# Side chains at the interface of a minibinder and a hydrogenase maturation protease

A phenylalanine stood out from a helix in the middle of this binding site, with an arginine and an aspartate close by. It belonged to the target, a bacterial hydrogenase maturation protease, which was paired with an 88-residue minibinder. All structures and binding effects described here were computed from models of the interface, not measured.

Target sequence: MDWSKMFTSRVVVFGCGNTLIGDDAVGPRVIELLEKDPDMPDDVALLDVGTSIRSMLFDLINIDPKPQRIIIIDATTAHGREPGEIFEIDVDHMDPKKVNDFSLHMFPTVNLLKELTLNTAIEVKVVVIQTGYIPEVFDERMSPEVSAAVPHIASRVKALCLEPAKS

Starting binder sequence: SDLIERMLDLMENFGRDFEEGLREIEKNIKGKYFDALILEQDARFLKNRAEELRENGHDSRKVRRLERDFEDLLRRVRRVIRRIERAQ

A model of the two together, with the target as the first chain:
């Protein structure tokens, strides 16, 4: 992985998750799909970070230069949503602790989100997908609902990559 | 300087978040194997970063304390992982 792209790209997309744990594979799968899209801008970095998102955010806080925007794709096991349902969290306008309630790989990282929003100019977007299948043993299979959601997640993330910078 | 001190404060806050996460796993280990593996990865990251700071000219009492704290955290997480593995 070319680490310099995390710092030098205009937008960085982080796909979070473990491809060996059912629907937790969704982030990496969206990265794979976006990598095949010929219309993705050249100044967008697409990074499958597995479960290492916390160390990536730590380095983004502490190392220059910085991207204008990061988009974190993560899974949730929260209540009240259907498997495959997609929603966005704008951490600039939400209590960072609430992001941790919805993000499987961001807990326990409440202070990292606060540091990003308070002490950097990076725009942070979190795209969360409701899981239907998270096994307690290794299983590479995703549920039908989350598998079907992958193209829709990719489309939403691509749209976020194309949004103009906030002025 | 200010940058190093802010980094150390962030590492310390990070470590407290991880300790809270570990205590939550210790309360109920059922279904927590993958969470524990992630905490081990994070504790290792913090320990390595403190070690780097100490070795690269920032050898202070605070850096040494943080390194020891993260080594202890890492050992505790590994003990929890072994407990989970035995229960499986």
């Amino acid at each position: 992985m070319d680490w310099s792209k995390m710092f030098t790209s205009r937008v960085v997309v982080f796909g979070c998750g473990n491809t060996l744990i059912g629907d937790d594979a969704v982030g990496p799968r969206v990265i794979e799909l976006l990598e095949k899209d010929p219309d993705m801008p050249d100044d967008v970095a697409l990074l499958d970070v597995g479960t290492s998102i916390r160390s990536m955010l730590f380095d983004l806080i502490n190392i220059d230069p910085k991207p204008q925007r990061i988009i974190i794709i993560d899974a949730t096991t929260a209540h009240g949503r259907e498997p495959g349902e997609i929603f966005e969290i704008d951490v600039d306008h939400m209590d960072p602790k609430k992001v941790n309630d919805f993000s499987l790989h961001m807990f326990p990282t409440v202070n990292l989100l606060k540091e990003l929003t308070l002490n950097t100019a990076i725009e942070v977007k979190v795209v969360v997908i409701q899981t239907g299948y998270i096994p307690e043993v290794f299983d590479e299979r995703m549920s039908p609902e989350v598998s079907a959601a992958v193209p829709h997640i990719a489309s939403r993330v691509k749209a976020l990559c194309l949004e103009p910078a906030k002025s | 300087s200010d940058l190093i001190e802010r980094m150390l404060d962030l590492m310390e806050n990070f470590g407290r978040d991880f300790e809270e996460g570990l205590r939550e796993i210790e309360k109920n280990i059922k279904g927590k194997y993958f969470d524990a593996l992630i905490l081990e990865q994070d504790a290792r990251f913090l320990k390595n970063r403190a070690e780097e700071l100490r070795e690269n000219g920032h050898d202070s009492r605070k850096v040494r304390r943080l390194e020891r704290d993260f080594e202890d955290l890492l050992r505790r997480v590994r003990r929890v992982i072994r407990r989970i593995e035995r229960a499986q």

That phenylalanine, Phe58, was surrounded by Met7, Leu10, Met11 and Phe14 from the binder's first helix and by Phe45 and Arg49 from its second. Binder Asp42 and Arg49 formed salt bridges with target Arg54 and Asp59, respectively, while binder Phe34 lay among the target's loops. Each candidate was compared with the parent sequence, meaning the best design up to that point.

## The hydrophobic faces of the two helices

G21M+F34I was predicted to weaken binding. In the first helix, Met21 settled against target Phe107 and Pro108, where glycine had only grazed Phe107. In the second, Ile34 still met target Ile21 but lost the ring's contacts with Glu136 and Phe138. That loss may have outweighed the new packing, although neither substitution was tested alone.

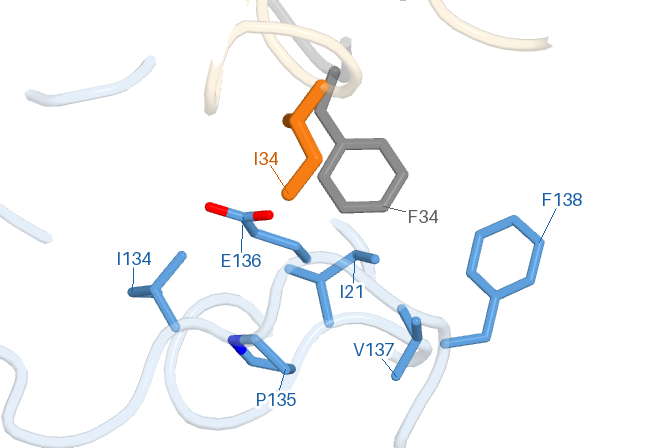
F34I near target Ile21, Glu136 and Phe138, with the old side chain in gray, the new one in orange and target residues in blue. Here and below, any dashes link polar atoms that lie close in one sampled model; the description keeps to bonds found in a majority of the models.

With L10F, predicted binding was weaker. The new ring on the first helix touched the same target residues as leucine had: Phe58, Ile61, Leu112 and Glu115. The contacts did not explain the difference, but a larger, flatter side chain may have fitted this space less comfortably.

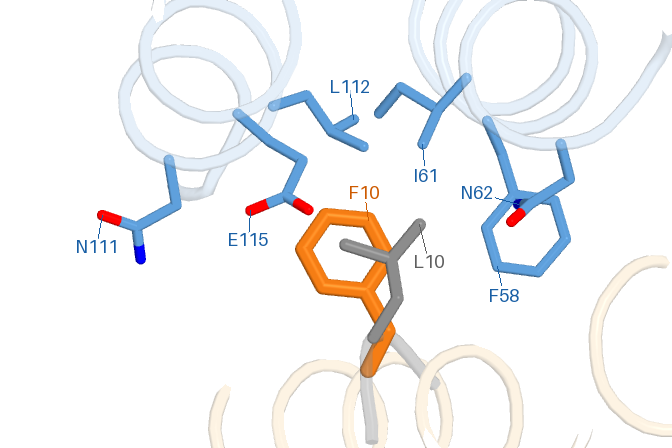
L10F among target Phe58, Ile61, Leu112 and Glu115.

The F45H candidate was predicted to bind far more weakly. Phe45 had rested on target Ser55 and Phe58, and with histidine there the binder could not be placed reliably. A smaller, more polar ring was probably a poor cover for the hydrophobic face of Phe58.

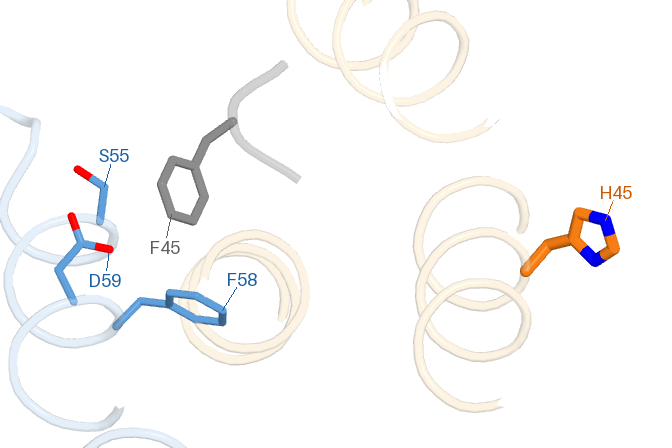
F45H laid onto the parent's pose, beside target Ser55, Phe58 and Asp59.

M7W, early in the first helix, gave weaker predicted binding. Tryptophan kept methionine's packing against target Phe58 and Asn62 and even added a hydrogen bond to Asn62. Perhaps the rigid indole was harder to accommodate than a flexible methionine. The starting design remained the parent sequence.

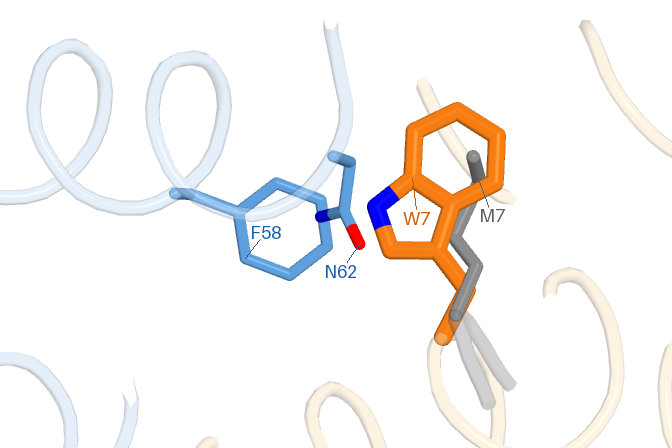
M7W next to target Phe58 and Asn62.

L3R+G21V was predicted to strengthen binding, and it became the parent sequence. Arg3 only brushed target Asn62 and Asp64, much as leucine had brushed Asn62. Val21, however, packed against target Phe107 and Pro108, which glycine had left largely uncovered. Filling that space was a plausible source of the gain, but the arginine's share could not be separated, and similar packing by Met21 had not been enough alongside F34I.

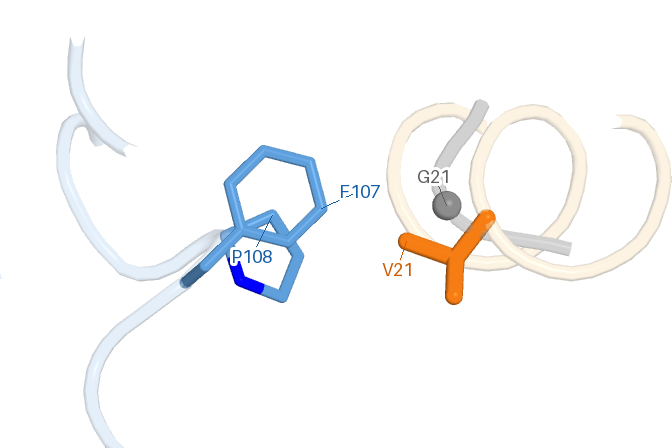
G21V facing target Phe107 and Pro108.

## Around target Thr51, Arg54 and Phe58

I38L left predicted binding about the same and was not kept. Either isomer lay against target Thr51 from the second helix. Binder Gln41 picked up packing with Thr51 while binder Asp42 lost its packing with target Arg54, suggesting a small rearrangement with little net effect.

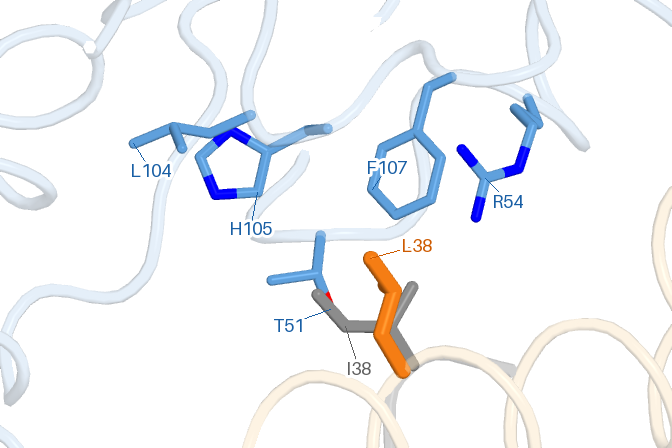
I38L near target Thr51, Arg54 and His105.

Predicted binding was far weaker with D42K. The binder's aspartate had formed a salt bridge with target Arg54, and the lysine variant yielded no trustworthy model of the complex. Reversing the charge presumably replaced an attraction with a repulsion between two positive side chains.

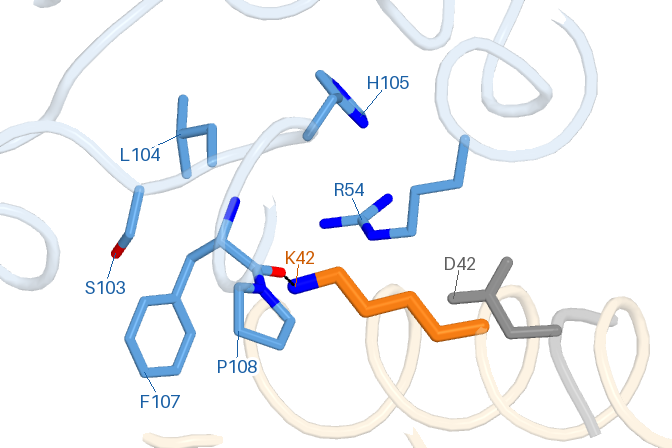
D42K with target Arg54, His105, Phe107 and Pro108.

R49Q made little difference to predicted binding, so arginine stayed. Glutamine gave up the salt bridge to target Asp59 but still leaned on target Phe58. This ion pair seemed to contribute little, as can happen when water competes well for both charges.

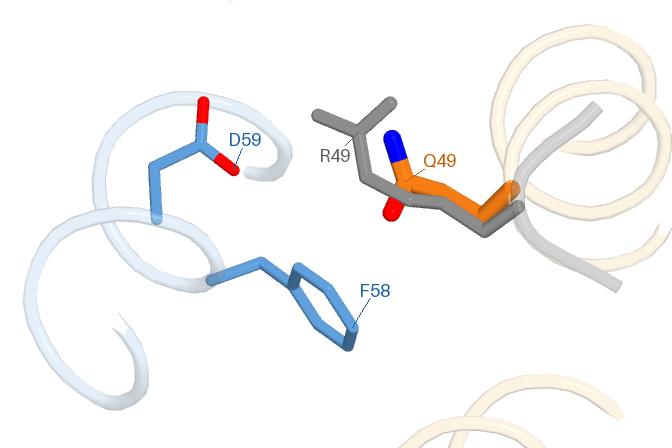
R49Q beside target Phe58 and Asp59.

The F14W candidate was predicted to bind more tightly and was carried forward. In the parent, Phe14 touched target Phe58 and Leu112; tryptophan retained both and also reached target Arg54. Binder Gln41 gained a hydrogen bond to that arginine, and binder Leu10 traded target Phe58 and Leu112 for Glu115. A broad, electron-rich indole is a good partner for arginine, which may explain why extra bulk suited this position.

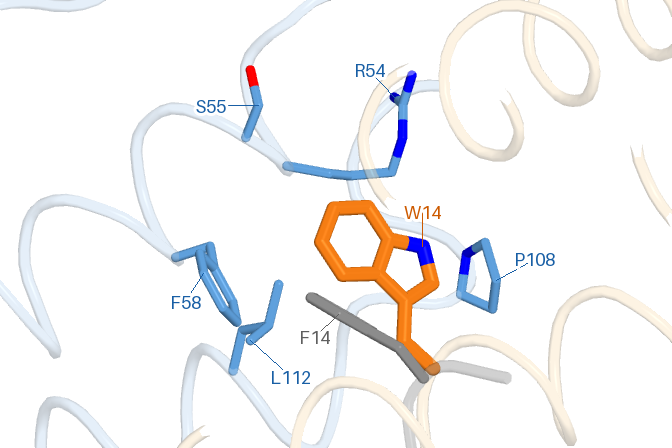
F14W among target Arg54, Phe58 and Leu112.

M7N+D42W was predicted to weaken binding greatly. No dependable arrangement of the two proteins emerged, so the new contacts were unknown. The pair removed both methionine's packing on target Phe58 and Asn62 and the salt bridge to target Arg54. Losing the acid was a likely contributor, given D42K, but the polar Asn7 could also have mattered.

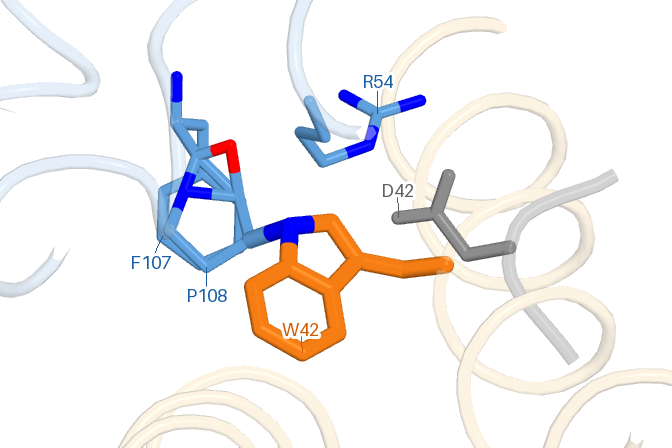
D42W near target Arg54, Phe107 and Pro108.

For L10E+V21I, predicted binding was much weaker, and the binder's position was again uncertain. In the parent, Leu10 had touched target Ile61 and Glu115, and Val21 had touched target Phe107. Placing a carboxylate between a hydrophobic residue and another acid looked more damaging than enlarging valine by one carbon, though the two effects were not isolated.

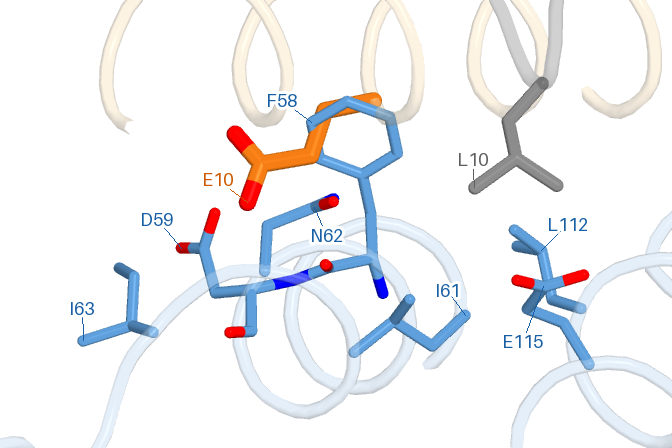
L10E superimposed on the parent's pose, with target Phe58, Ile61, Leu112 and Glu115.

## The target loops around Glu136 and Pro108

G31S left predicted binding essentially unchanged and was not adopted. Serine, in a binder loop, packed against target Glu136 and hydrogen-bonded to it, where glycine had hardly made contact. A bond at the rim like this may merely have replaced one with water.

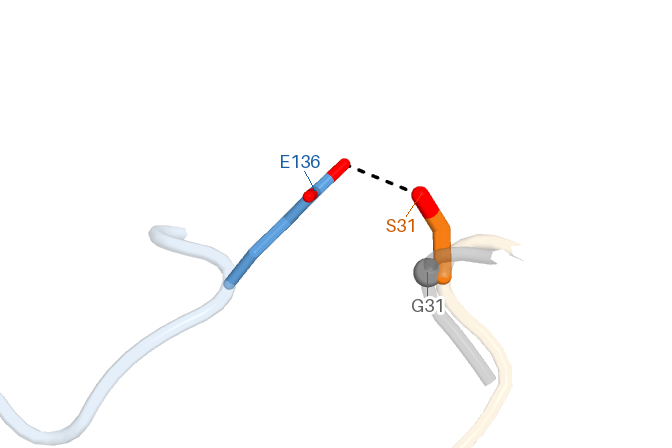
G31S next to target Glu136.

With F34P, the binder was predicted to bind far more weakly. Phe34 had nestled among target Ile21, Glu136, Val137 and Phe138, and the proline variant could not be positioned with confidence. Proline lacks the ring's reach and may also have distorted the second helix. The earlier candidate carrying F34I was likewise consistent with a need for a large side chain here.

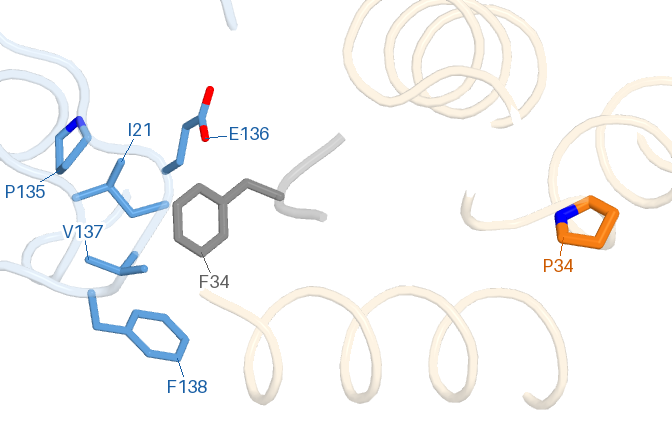
F34P laid onto the parent's pose, near target Ile21, Glu136, Val137 and Phe138.

F18N strengthened predicted binding and joined the parent sequence. Both the old and new residues on the first helix only skirted target Pro108, so direct contacts offered no explanation. Elsewhere, binder Leu10 regained target Phe58 and Leu112, and binder Ile38 reached target His105. Removing a bulky ring may have let the helices seat differently.

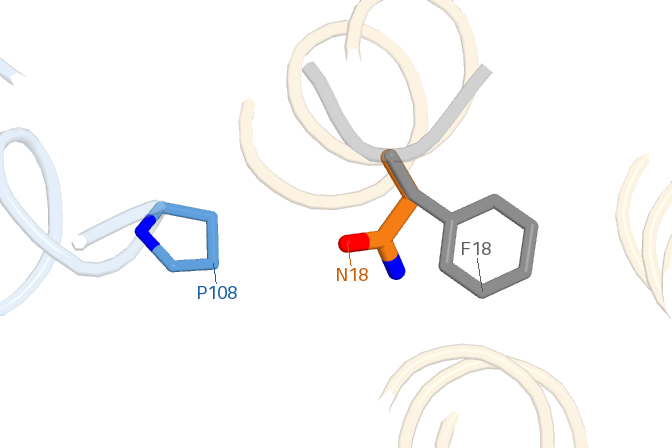
F18N beside target Pro108.

Predicted binding held about level with D17E, and the parent kept its aspartate. Asp17 already lay against target Pro108 and hydrogen-bonded to target Asn111. Glutamate preserved these contacts, added packing on Asn111 and bonded to the target backbone at Val110 and Asn111. Binder Asn13 and Gln41 also gained packing, while binder Ile38 lost target His105. The cost of ordering a longer side chain may have offset the additions.

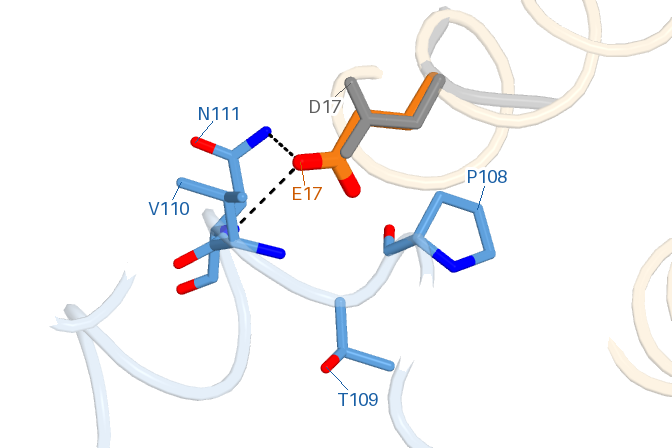
D17E along target Pro108, Thr109, Val110 and Asn111.

## The target helix from Arg54 to Asp59

F45I was predicted to weaken binding. Isoleucine no longer met target Phe58 and scarcely reached Ser55. Binder Arg49 gained a hydrogen bond to that serine, and binder Ile38 lost contact with target His105. Hydrophobicity alone was apparently insufficient; taken with F45H, this suggested a need for a large, mostly nonpolar ring.

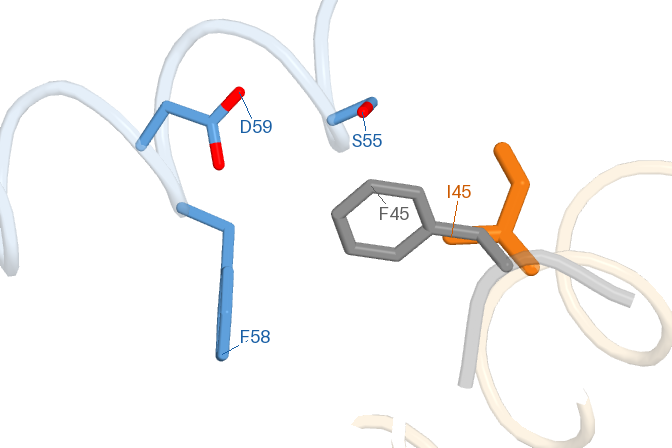
F45I opposite target Ser55, Phe58 and Asp59.

The D42E candidate was predicted to bind more weakly. Glutamate maintained the packing and salt bridge with target Arg54, and binder Gln41 added a hydrogen bond to the backbone of target Thr51, so no lost contact accounted for the result. Length probably mattered as well as charge, with the shorter aspartate placing its carboxylate more easily.

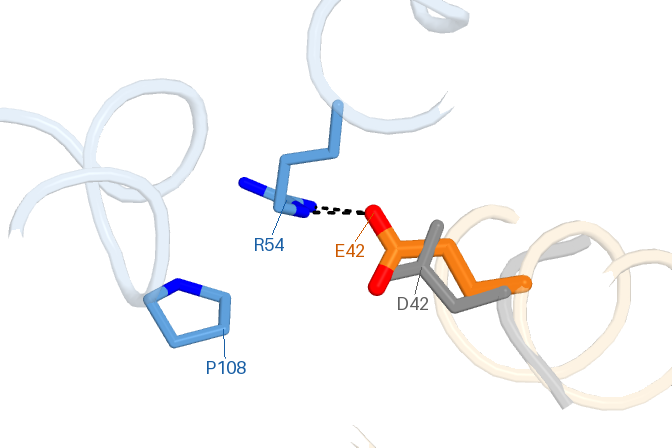
D42E with target Arg54 and Pro108.

M11A+F45Y had no appreciable effect on predicted binding, and the parent sequence stood. Ala11 still touched target Phe58. Tyr45 kept the ring's packing on target Ser55 and Phe58 and added a hydrogen bond to Asp59, while binder Ile38 lost target Thr51 and His105. Both substitutions may have been tolerated, or a gain from one may have hidden a loss from the other.

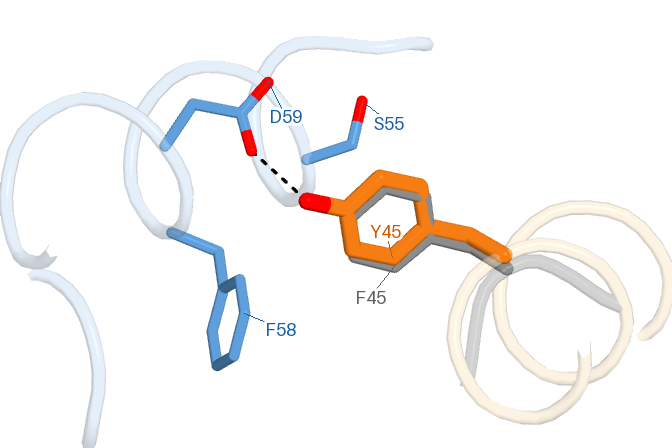
F45Y beside target Ser55, Phe58 and Asp59.

## The interface as a whole

The best design carried L3R+F14W+F18N+G21V and was predicted to bind far more tightly than the starting design.

Final binder sequence: SDRIERMLDLMENWGRDNEEVLREIEKNIKGKYFDALILEQDARFLKNRAEELRENGHDSRKVRRLERDFEDLLRRVRRVIRRIERAQ

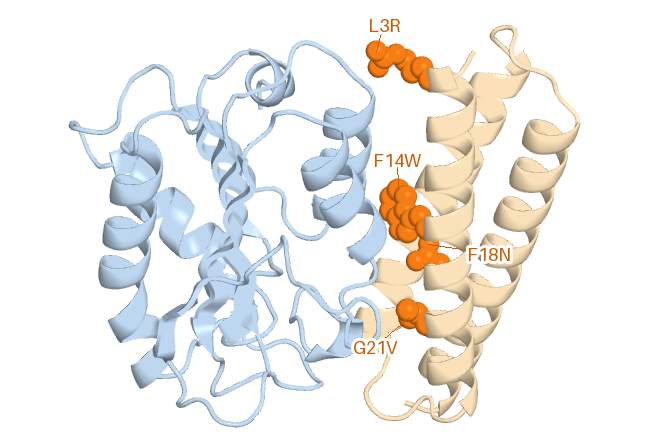
The final complex, with the target in pale blue, the binder in pale orange and the side chains that differ from the start as orange spheres.

The predictions favored a hydrophobic collar around target Phe58, with a flexible methionine at binder position 7, leucine at 10, tryptophan at 14 and phenylalanine, or possibly tyrosine, at 45. Target Arg54 was best served by a short acid at binder position 42, accompanied by the Trp14 ring and a hydrogen bond from Gln41. Toward the target's loops, the preferred binder had a large aromatic residue at 34, asparagine in place of phenylalanine at 18, and valine at 21, whose benefit was seen only together with Arg3.

Binder positions 17, 31, 38 and 49 tolerated the alternatives tried, and extra hydrogen bonds were no guarantee of stronger predicted binding. The models disfavored bulky rings at 7 and 10, histidine or isoleucine at 45, proline at 34, a longer acid or a positive charge at 42, and probably an acid at 10.